# Fitting a helical minibinder to a Rhodobacterales thioesterase

How does a small helical protein hold on to a surface that is partly greasy and partly polar? The site on this Rhodobacterales thioesterase mixes leucines and a methionine with acidic side chains and exposed backbone. A binder has to cover the hydrocarbon without stranding polar groups that would otherwise bond to water.

Target sequence: MVETDYGLPDSAGLVCWTGQVGPGDIDENGHMNVRSYDRVLEEADMAFFYTMGWTPEYPQVERKGFFRVEKHVRYQSELLLDAPLVATAWLIATDLKRFQLFFQLWHAQTRARAATMETLLLHMDLTSRRPAAMPQGPMAQNWTALQDLQDGVPVPQGIGRKVSFHKQD

Starting binder, 63 residues in three helices: MADRESSAERYEGFFSLLARFKAKGNEEKVKKARAHLRDELGFSDEEIEEFLKEAEKKLREFR

Here is the predicted structure of the unmutated complex.
């Protein structure tokens, strides 16, 4: 029976990266090492911004850019060699100057969420070196469209978690 | 054309999101996603159907 696209919940957000666990990603226990999770999440972050309309020319032509201010990663389950992977991006909030994002890394077959990355970024005017709202245009329209498409969709679990060994809900 | 294929690759995530809403029968979100692709990103209805089919194929390949 053919399932829906990866069987991911609506709260996953926008698919921005796909791949699989390779031999170079595995520690001596046969599990994906932390460095590889982080690399994949960083690649997903970059691919997401490309999907939203960012290009390498943006800082050169517009003299604007994005600064990552905060990053919080949680490792929720092990991944094994050849595991097919999908990463998704959920837009927590934006006013086109500040961007809160929640990336989720999924095992594409089991649909288990293996890791999350919550980020805060600022859109910057690189000449003044101060935060500034994104100018009108296709990139701003993509952010607004994503926000609208997510409206009314259940929010993913795990946003706002602290580093703690106490239960949080 | 090559420019439209490059644009489809860039916006693959939006086509994938459209495919997921369609598969779940969420007609409101399908309409909104199509409108964004058509009215803001400039894809024709024919291009949207073509690239939606490609997105659906890619998503099925990761089962």
């Amino acid at each position: 029976m053919v399932e829906t696209d990866y069987g991911l919940p609506d709260s996953a957000g926008l698919v921005c990266w796909t791949g699989q666990v390779g031999p170079g990603d595995i520690d001596e226990n046969g599990h994906m090492n932390v460095r590889s999770y982080d690399r994949v999440l960083e690649e997903a972050d970059m691919a997401f911004f490309y999907t939203m309309g960012w290009t390498p020319e943006y800082p050169q032509v517009e003299r604007k850019g994005f600064f990552r201010v905060e990053k919080h990663v949680r490792y929720q389950s092990e991944l094994l060699l050849d595991a097919p992977l999908v990463a998704t991006a959920w837009l927590i909030a934006t006013d086109l100057k500040r961007f809160q994002l929640f990336f989720q890394l999924w095992h594409a077959q089991t649909r288990a969420r293996a890791a999350t990355m919550e980020t805060l970024l600022l859109h910057m005017d690189l000449t003044s070196r101060r935060p500034a709202a994104m100018p009108q245009g296709p990139m701003a329209q993509n952010w607004t469209a994503l926000q609208d498409l997510q409206d009314g969709v259940p929010v993913p679990q795990g946003i706002g978690r602290k580093v703690s060994f106490h239960k949080q809900d | 054309m090559a420019d439209r294929e490059s644009s489809a690759e860039r916006y693959e995530g939006f086509f994938s999101l459209l495919a997921r809403f369609k598969a779940k029968g969420n007609e409101e979100k399908v309409k909104k996603a199509r409108a964004h692709l058509r009215d803001e990103l400039g894809f024709s209805d024919e291009e949207i159907e073509e690239f939606l089919k490609e997105a659906e194929k890619k998503l099925r390949e990761f089962r």

Every structure and outcome here was computed, and none was measured at the bench. At each step, a script made substitutions in the incumbent, the best design so far, and the variant was compared with it.

## Step 1: L17N and K24I

Both substitutions fell in binder helix 1, where L17 grazed the target's G13, L146 and L149, and K24 lay against its D10. The variant scored far below the incumbent.

N17 met target L14, I24 hardly reached D10, and binder F14 and H36 lost some contacts. An amide among leucines and a hydrocarbon beside an aspartate are both plausible mismatches, and either could have been responsible.

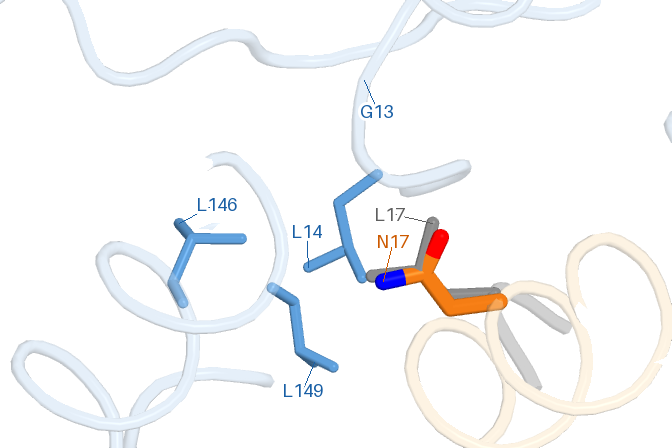
L17N near target G13, L14, L146 and L149, with the old side chain gray, the new one orange and target residues blue, as in all the close-ups. Throughout, dashed lines are the polar contacts of just the one model drawn; only those that persist from model to model count as bonds in the text.

## Step 2: K29F and F62T

In helix 2, K29 hydrogen-bonded to the target backbone at D148, L149 and D151 and leaned on L149. In helix 3, F62 rested against target Y6, T18 and A108. Replacing both was predicted to impair binding severely.

The variant could not be placed reliably on the target. Phenylalanine cannot make lysine's hydrogen bonds, and threonine offers little nonpolar surface, so both are suspects.

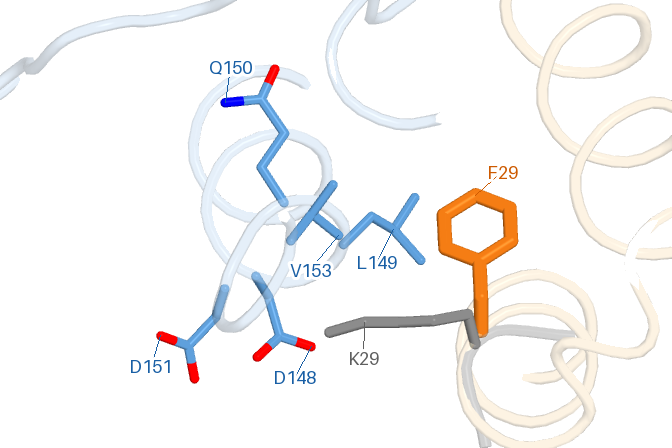
K29F, overlaid on the earlier design's pose, with target D148, L149 and D151.

## Step 3: R10Q and E50K

R10, in helix 1, touched target Y50 and hydrogen-bonded to the backbone of Y50 and W54, while its own backbone bonded to T51. E50, in helix 3, had no lasting target contact. This pair scored above the incumbent, and both substitutions were carried forward.

Q10 kept all of arginine's interactions, K50 stayed off the interface, and binder Y11 gained contact with target G53. A neutral amide apparently sufficed for these backbone bonds, but the contacts do not establish which substitution helped, or why.

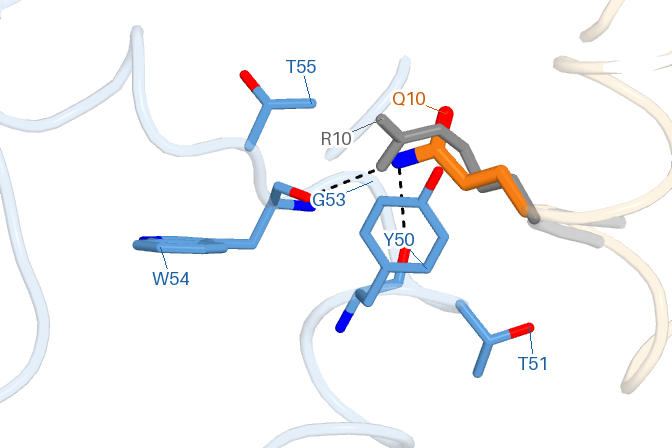
R10Q beside target Y50, T51, G53 and W54.

## Step 4: K24N and K29Y

In the new incumbent, K24 formed salt bridges with target D5 and D10, and K29 still held the backbone at D148, L149 and D151. The double substitution fell far below it.

No trustworthy pose emerged. Both positive charges had been removed from acidic surroundings, a likely cost, though the effects of the two could not be separated.

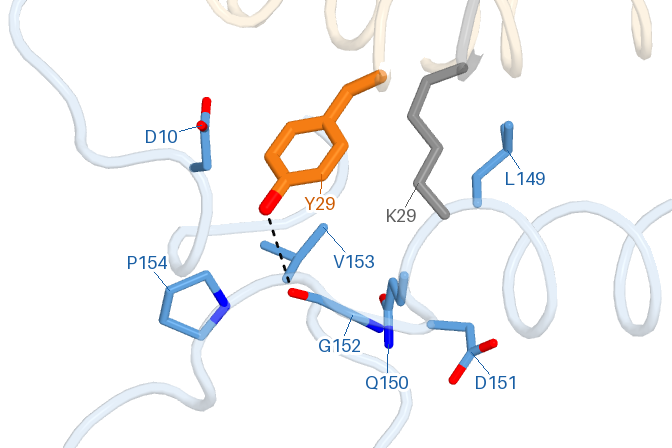
K29Y with target D10, L149, D151 and V153.

## Step 5: F62L

The ring of F62, near the binder's C-terminus, now sat against target T18, V86 and A108. Leucine in its place was predicted to improve binding, and this variant became the incumbent.

L62 retained T18 and V86 but let go of A108. Elsewhere, binder R20 gained target L8 and binder F14 lost L146. A smaller hydrophobic side chain may have settled more comfortably against these strand residues, though the contacts alone do not explain the gain.

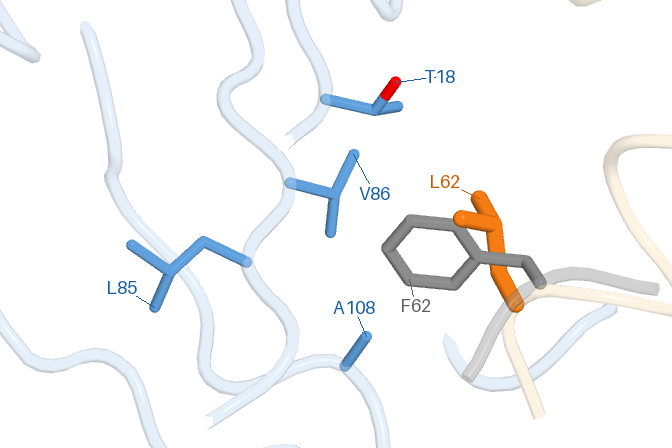
F62L against target T18, V86 and A108.

## Step 6: F21Y

F21, in helix 1, lay against target L149. Adding a hydroxyl left the score essentially level, so phenylalanine stayed.

Y21 preserved that contact and added a hydrogen bond to the L149 backbone, while binder K24 picked up target D10. The new bond may only have repaid the cost of taking the hydroxyl out of water.

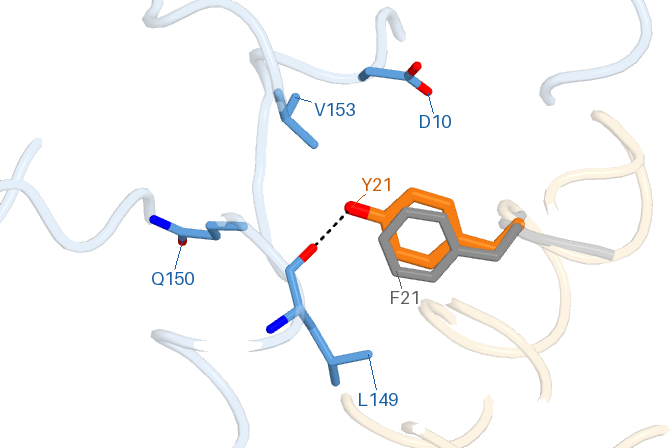
F21Y near target D10, L149 and V153.

## Step 7: F14V

From helix 1, F14 reached into a patch formed by target L14, T51, M52, N142 and L149. With valine there, predicted binding was badly impaired.

The binder no longer had a well-defined position on the target. This substitution came alone, so the loss belongs to position 14. Valine is hydrophobic, but was probably too short to span the patch.

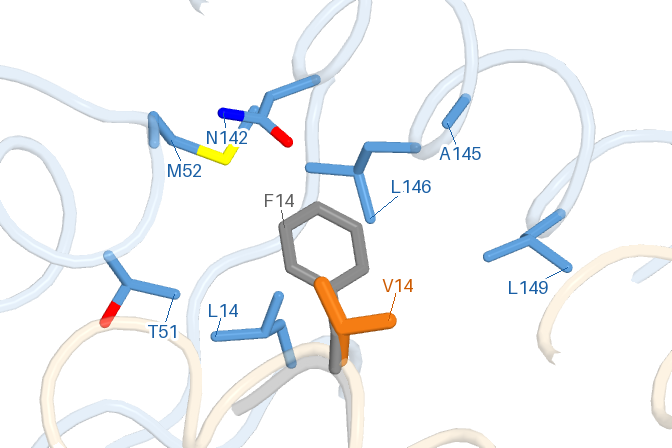
F14V, overlaid on the earlier design's pose, among target L14, T51, M52, N142 and L149.

## Step 8: S7K

S7, early in helix 1, made no persistent contact with the target. The lysine variant scored about the same as the incumbent and was not kept.

K7 found no partner either, which probably explains why its added length and charge mattered so little.

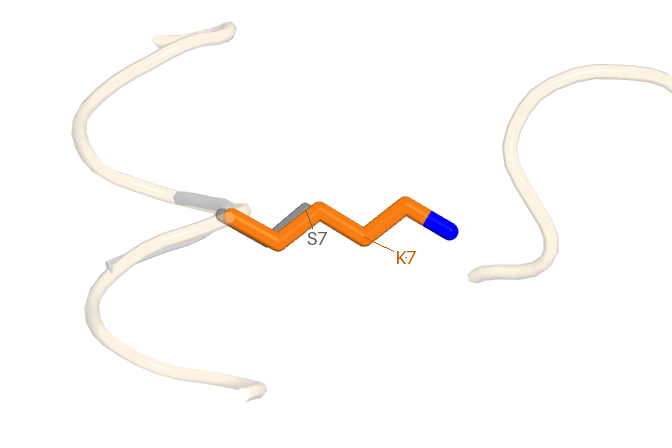
S7K, with no target residue near enough to be drawn.

## Step 9: Y11F and R60Q

Y11, in helix 1, touched target T51, and R60, in helix 3, touched target Y6. Changing them together made no real difference to predicted binding, and the incumbent stood.

F11 still met T51, whereas Q60 only brushed E3 and Y6. Neither the tyrosine hydroxyl nor the arginine appeared essential, unless their effects cancelled.

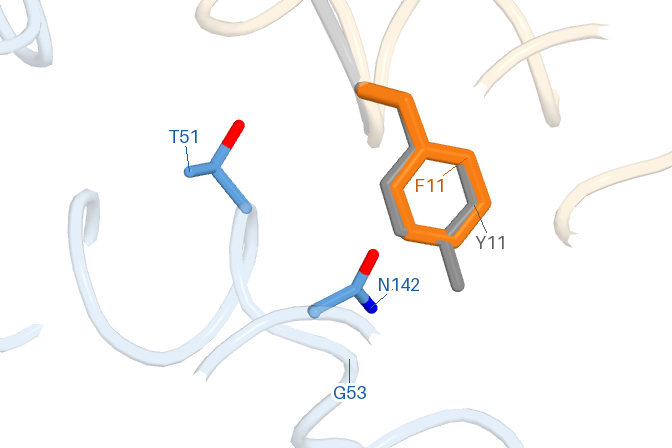
Y11F beside target T51, G53 and N142.

## Step 10: A23Q and L59M

A23 in helix 1 and L59 in helix 3 both rested against target Y6. The variant scored below the incumbent.

Q23 contacted target T4 and hydrogen-bonded to the E3 backbone, while M59 scarcely reached Y6. Binder K24 gained D10, but R20 lost Y6, L8 and its bond to the P9 backbone. A looser fit around the target's N-terminal segment may have outweighed the new hydrogen bond.

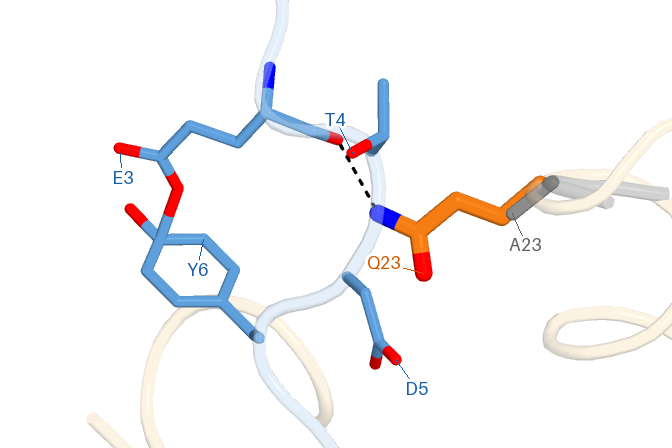
A23Q with target E3, T4, D5 and Y6.

## Step 11: L41V

L41, in helix 2, made only glancing contact with target N142. Shortening it to valine was predicted to be roughly neutral, and leucine was retained.

V41 was just as marginal. Binder Y11 traded target T51 for contact and a hydrogen bond with N142, and binder F14 regained L146. These exchanges seem to have balanced out.

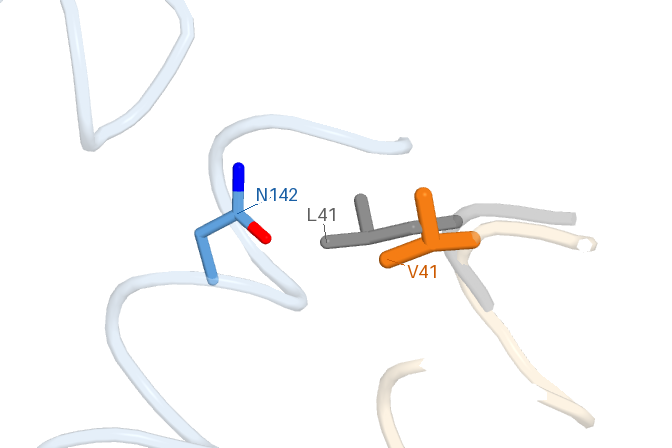
L41V near target N142.

## Step 12: L17M and R20M

In helix 1, L17 touched target L14, while R20 lay along target Y6 and L8 and hydrogen-bonded to the backbone of P9 and G13. The double methionine variant scored on a par with the incumbent, which remained in place.

M17 reached L14, L146 and L149, and binder F21 gained target V153. M20 kept only L8. Broader hydrophobic contact may have offset the lost hydrogen bonds, or neither change mattered much.

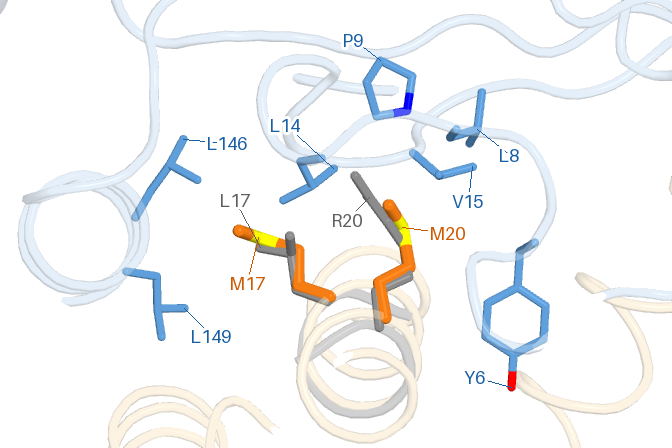
R20M and L17M with target Y6, L8, P9, L14, L146 and L149.

## Step 13: L17V and H36E

L17 was changed again, at its contact with target L14. Its partner in this step, H36 of helix 2, lay against target Q141, N142 and A145 and hydrogen-bonded to N142. Together the substitutions were predicted to impair binding sharply.

The binder shifted, with V17 now at A145 and E36 close to the like charge of target D148. Binder Q10 left Y50 and T51 for P138 and N142. Charge repulsion could have driven the move, but so could the shorter side chain at 17.

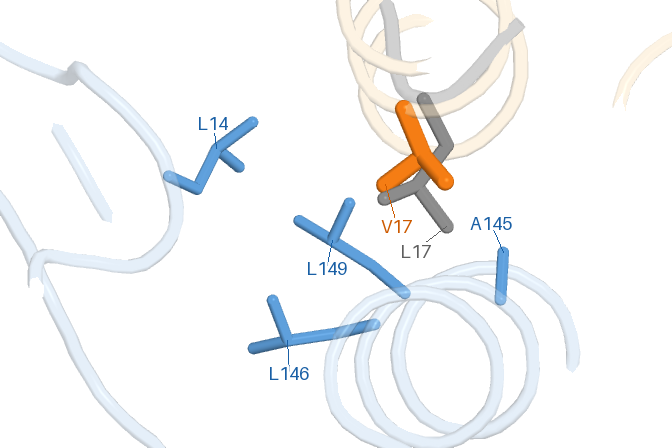
L17V, with the old binder overlaid on the new pose, near target L14, A145, L146 and L149.

## Step 14: R20Y and K24M

R20 contacted target Y6 and L8 and the backbone of P9 and G13. One helical turn along, K24 touched target D5. This combination came in below the incumbent.

Y20 spread across Y6, L8, P9 and D10, bonding to the backbone of P9 and D10, while M24 merely skimmed T4 and D10. Binder G13 and F21 also gained contacts, to no net benefit. Removing both positive charges beside an acidic stretch may have cost more than the ring supplied.

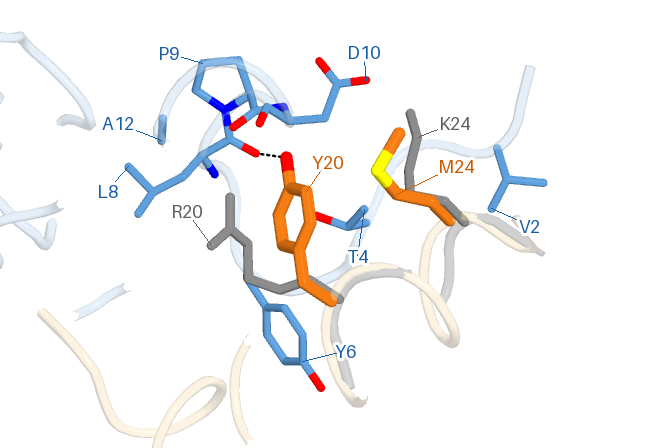
R20Y and K24M along target T4, Y6, L8, P9 and D10.

## Step 15: S6M and F14N

S6, near the start of helix 1, just grazed target Y50, and F14 occupied the patch around target L14, M52 and L149. The score dropped far below the incumbent's.

The prediction gave no dependable placement. Given step 7, the likelier cause was F14N, which offered a small polar group to a largely greasy patch, though S6M was never tested alone.

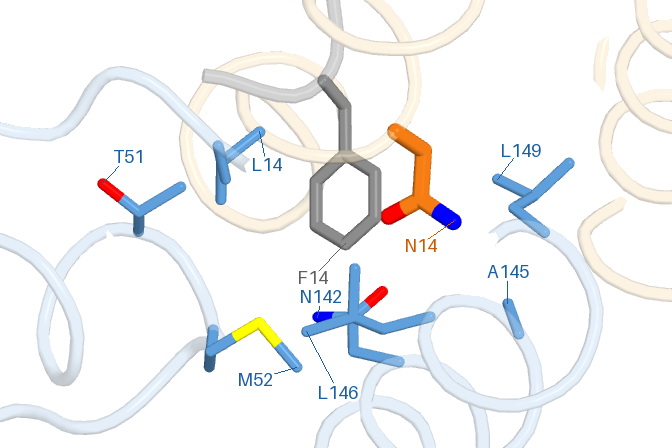
F14N with target L14, T51, M52, N142 and L149.

## Step 16: F14I

Here F14 alone was replaced, exchanging the ring that touched target L14, T51, M52, N142 and L149 for a branched hydrocarbon. The predicted harm to binding was large.

I14 touched only A145, and binder Q10 lost its backbone bond to target T51. As with valine, hydrophobicity was not enough, which suggests that the patch needed the ring's reach and flat shape.

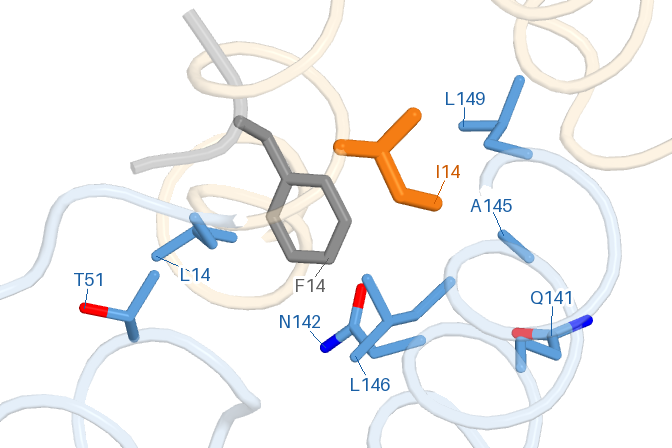
F14I near target L14, T51, A145 and L149.

## Step 17: Y11L

Y11 rested against target T51. With leucine there, the design scored about level with the incumbent and did not replace it.

L11 made only faint contact with T51 and N142, and binder F14 regained target L146. Unlike position 14, position 11 seemed to have little need of a ring.

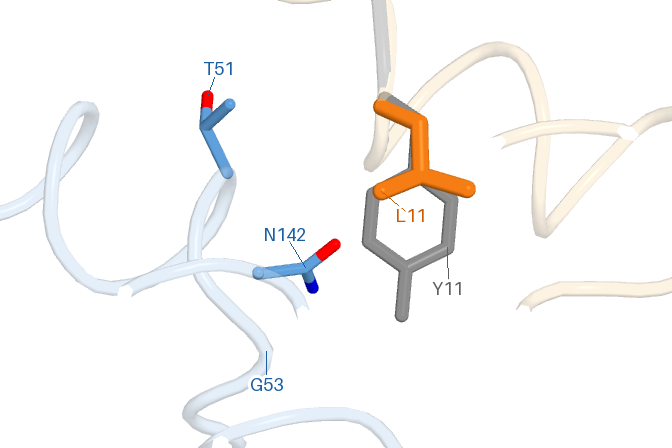
Y11L beside target T51, G53 and N142.

## The resulting design

The best design overall came from step 5 and carried R10Q, E50K and F62L. It scored far above the starting binder, and its interface was predicted with confidence.

Final sequence: MADRESSAEQYEGFFSLLARFKAKGNEEKVKKARAHLRDELGFSDEEIEKFLKEAEKKLRELR

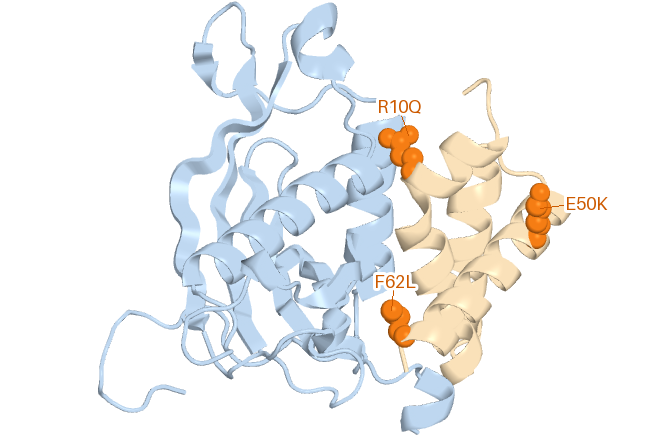
The whole final complex, with the target pale blue, the binder pale orange and side chains that differ from the start as orange spheres.

## What this target wants

Above all, the predictions favor phenylalanine at binder position 14, against target L14, T51, M52, N142 and L149. Smaller replacements fared far worse, even hydrophobic ones. Around it, they favor leucine or methionine at 17 and accept either phenylalanine or tyrosine at 21, over target L149. At 62, facing target T18 and V86, leucine was preferred to phenylalanine.

At the polar rim, the favored design used Q10, R20 and K29 to bond to target backbone, H36 to bond to target N142, and K24 beside target D5, with A23 and L59 against target Y6. The evidence here came from paired substitutions, so it is less certain, and R20 was dispensable in one pairing. Binder positions 7, 11, 41 and 60 tolerated the changes tried.

The predictions argue against shrinking residue 14 and, more tentatively, against stripping the positive charge from 24 or 29 or placing an acid at 36, near target D148. They also caution against chasing extra hydrogen bonds, since several variants gained one and scored no higher.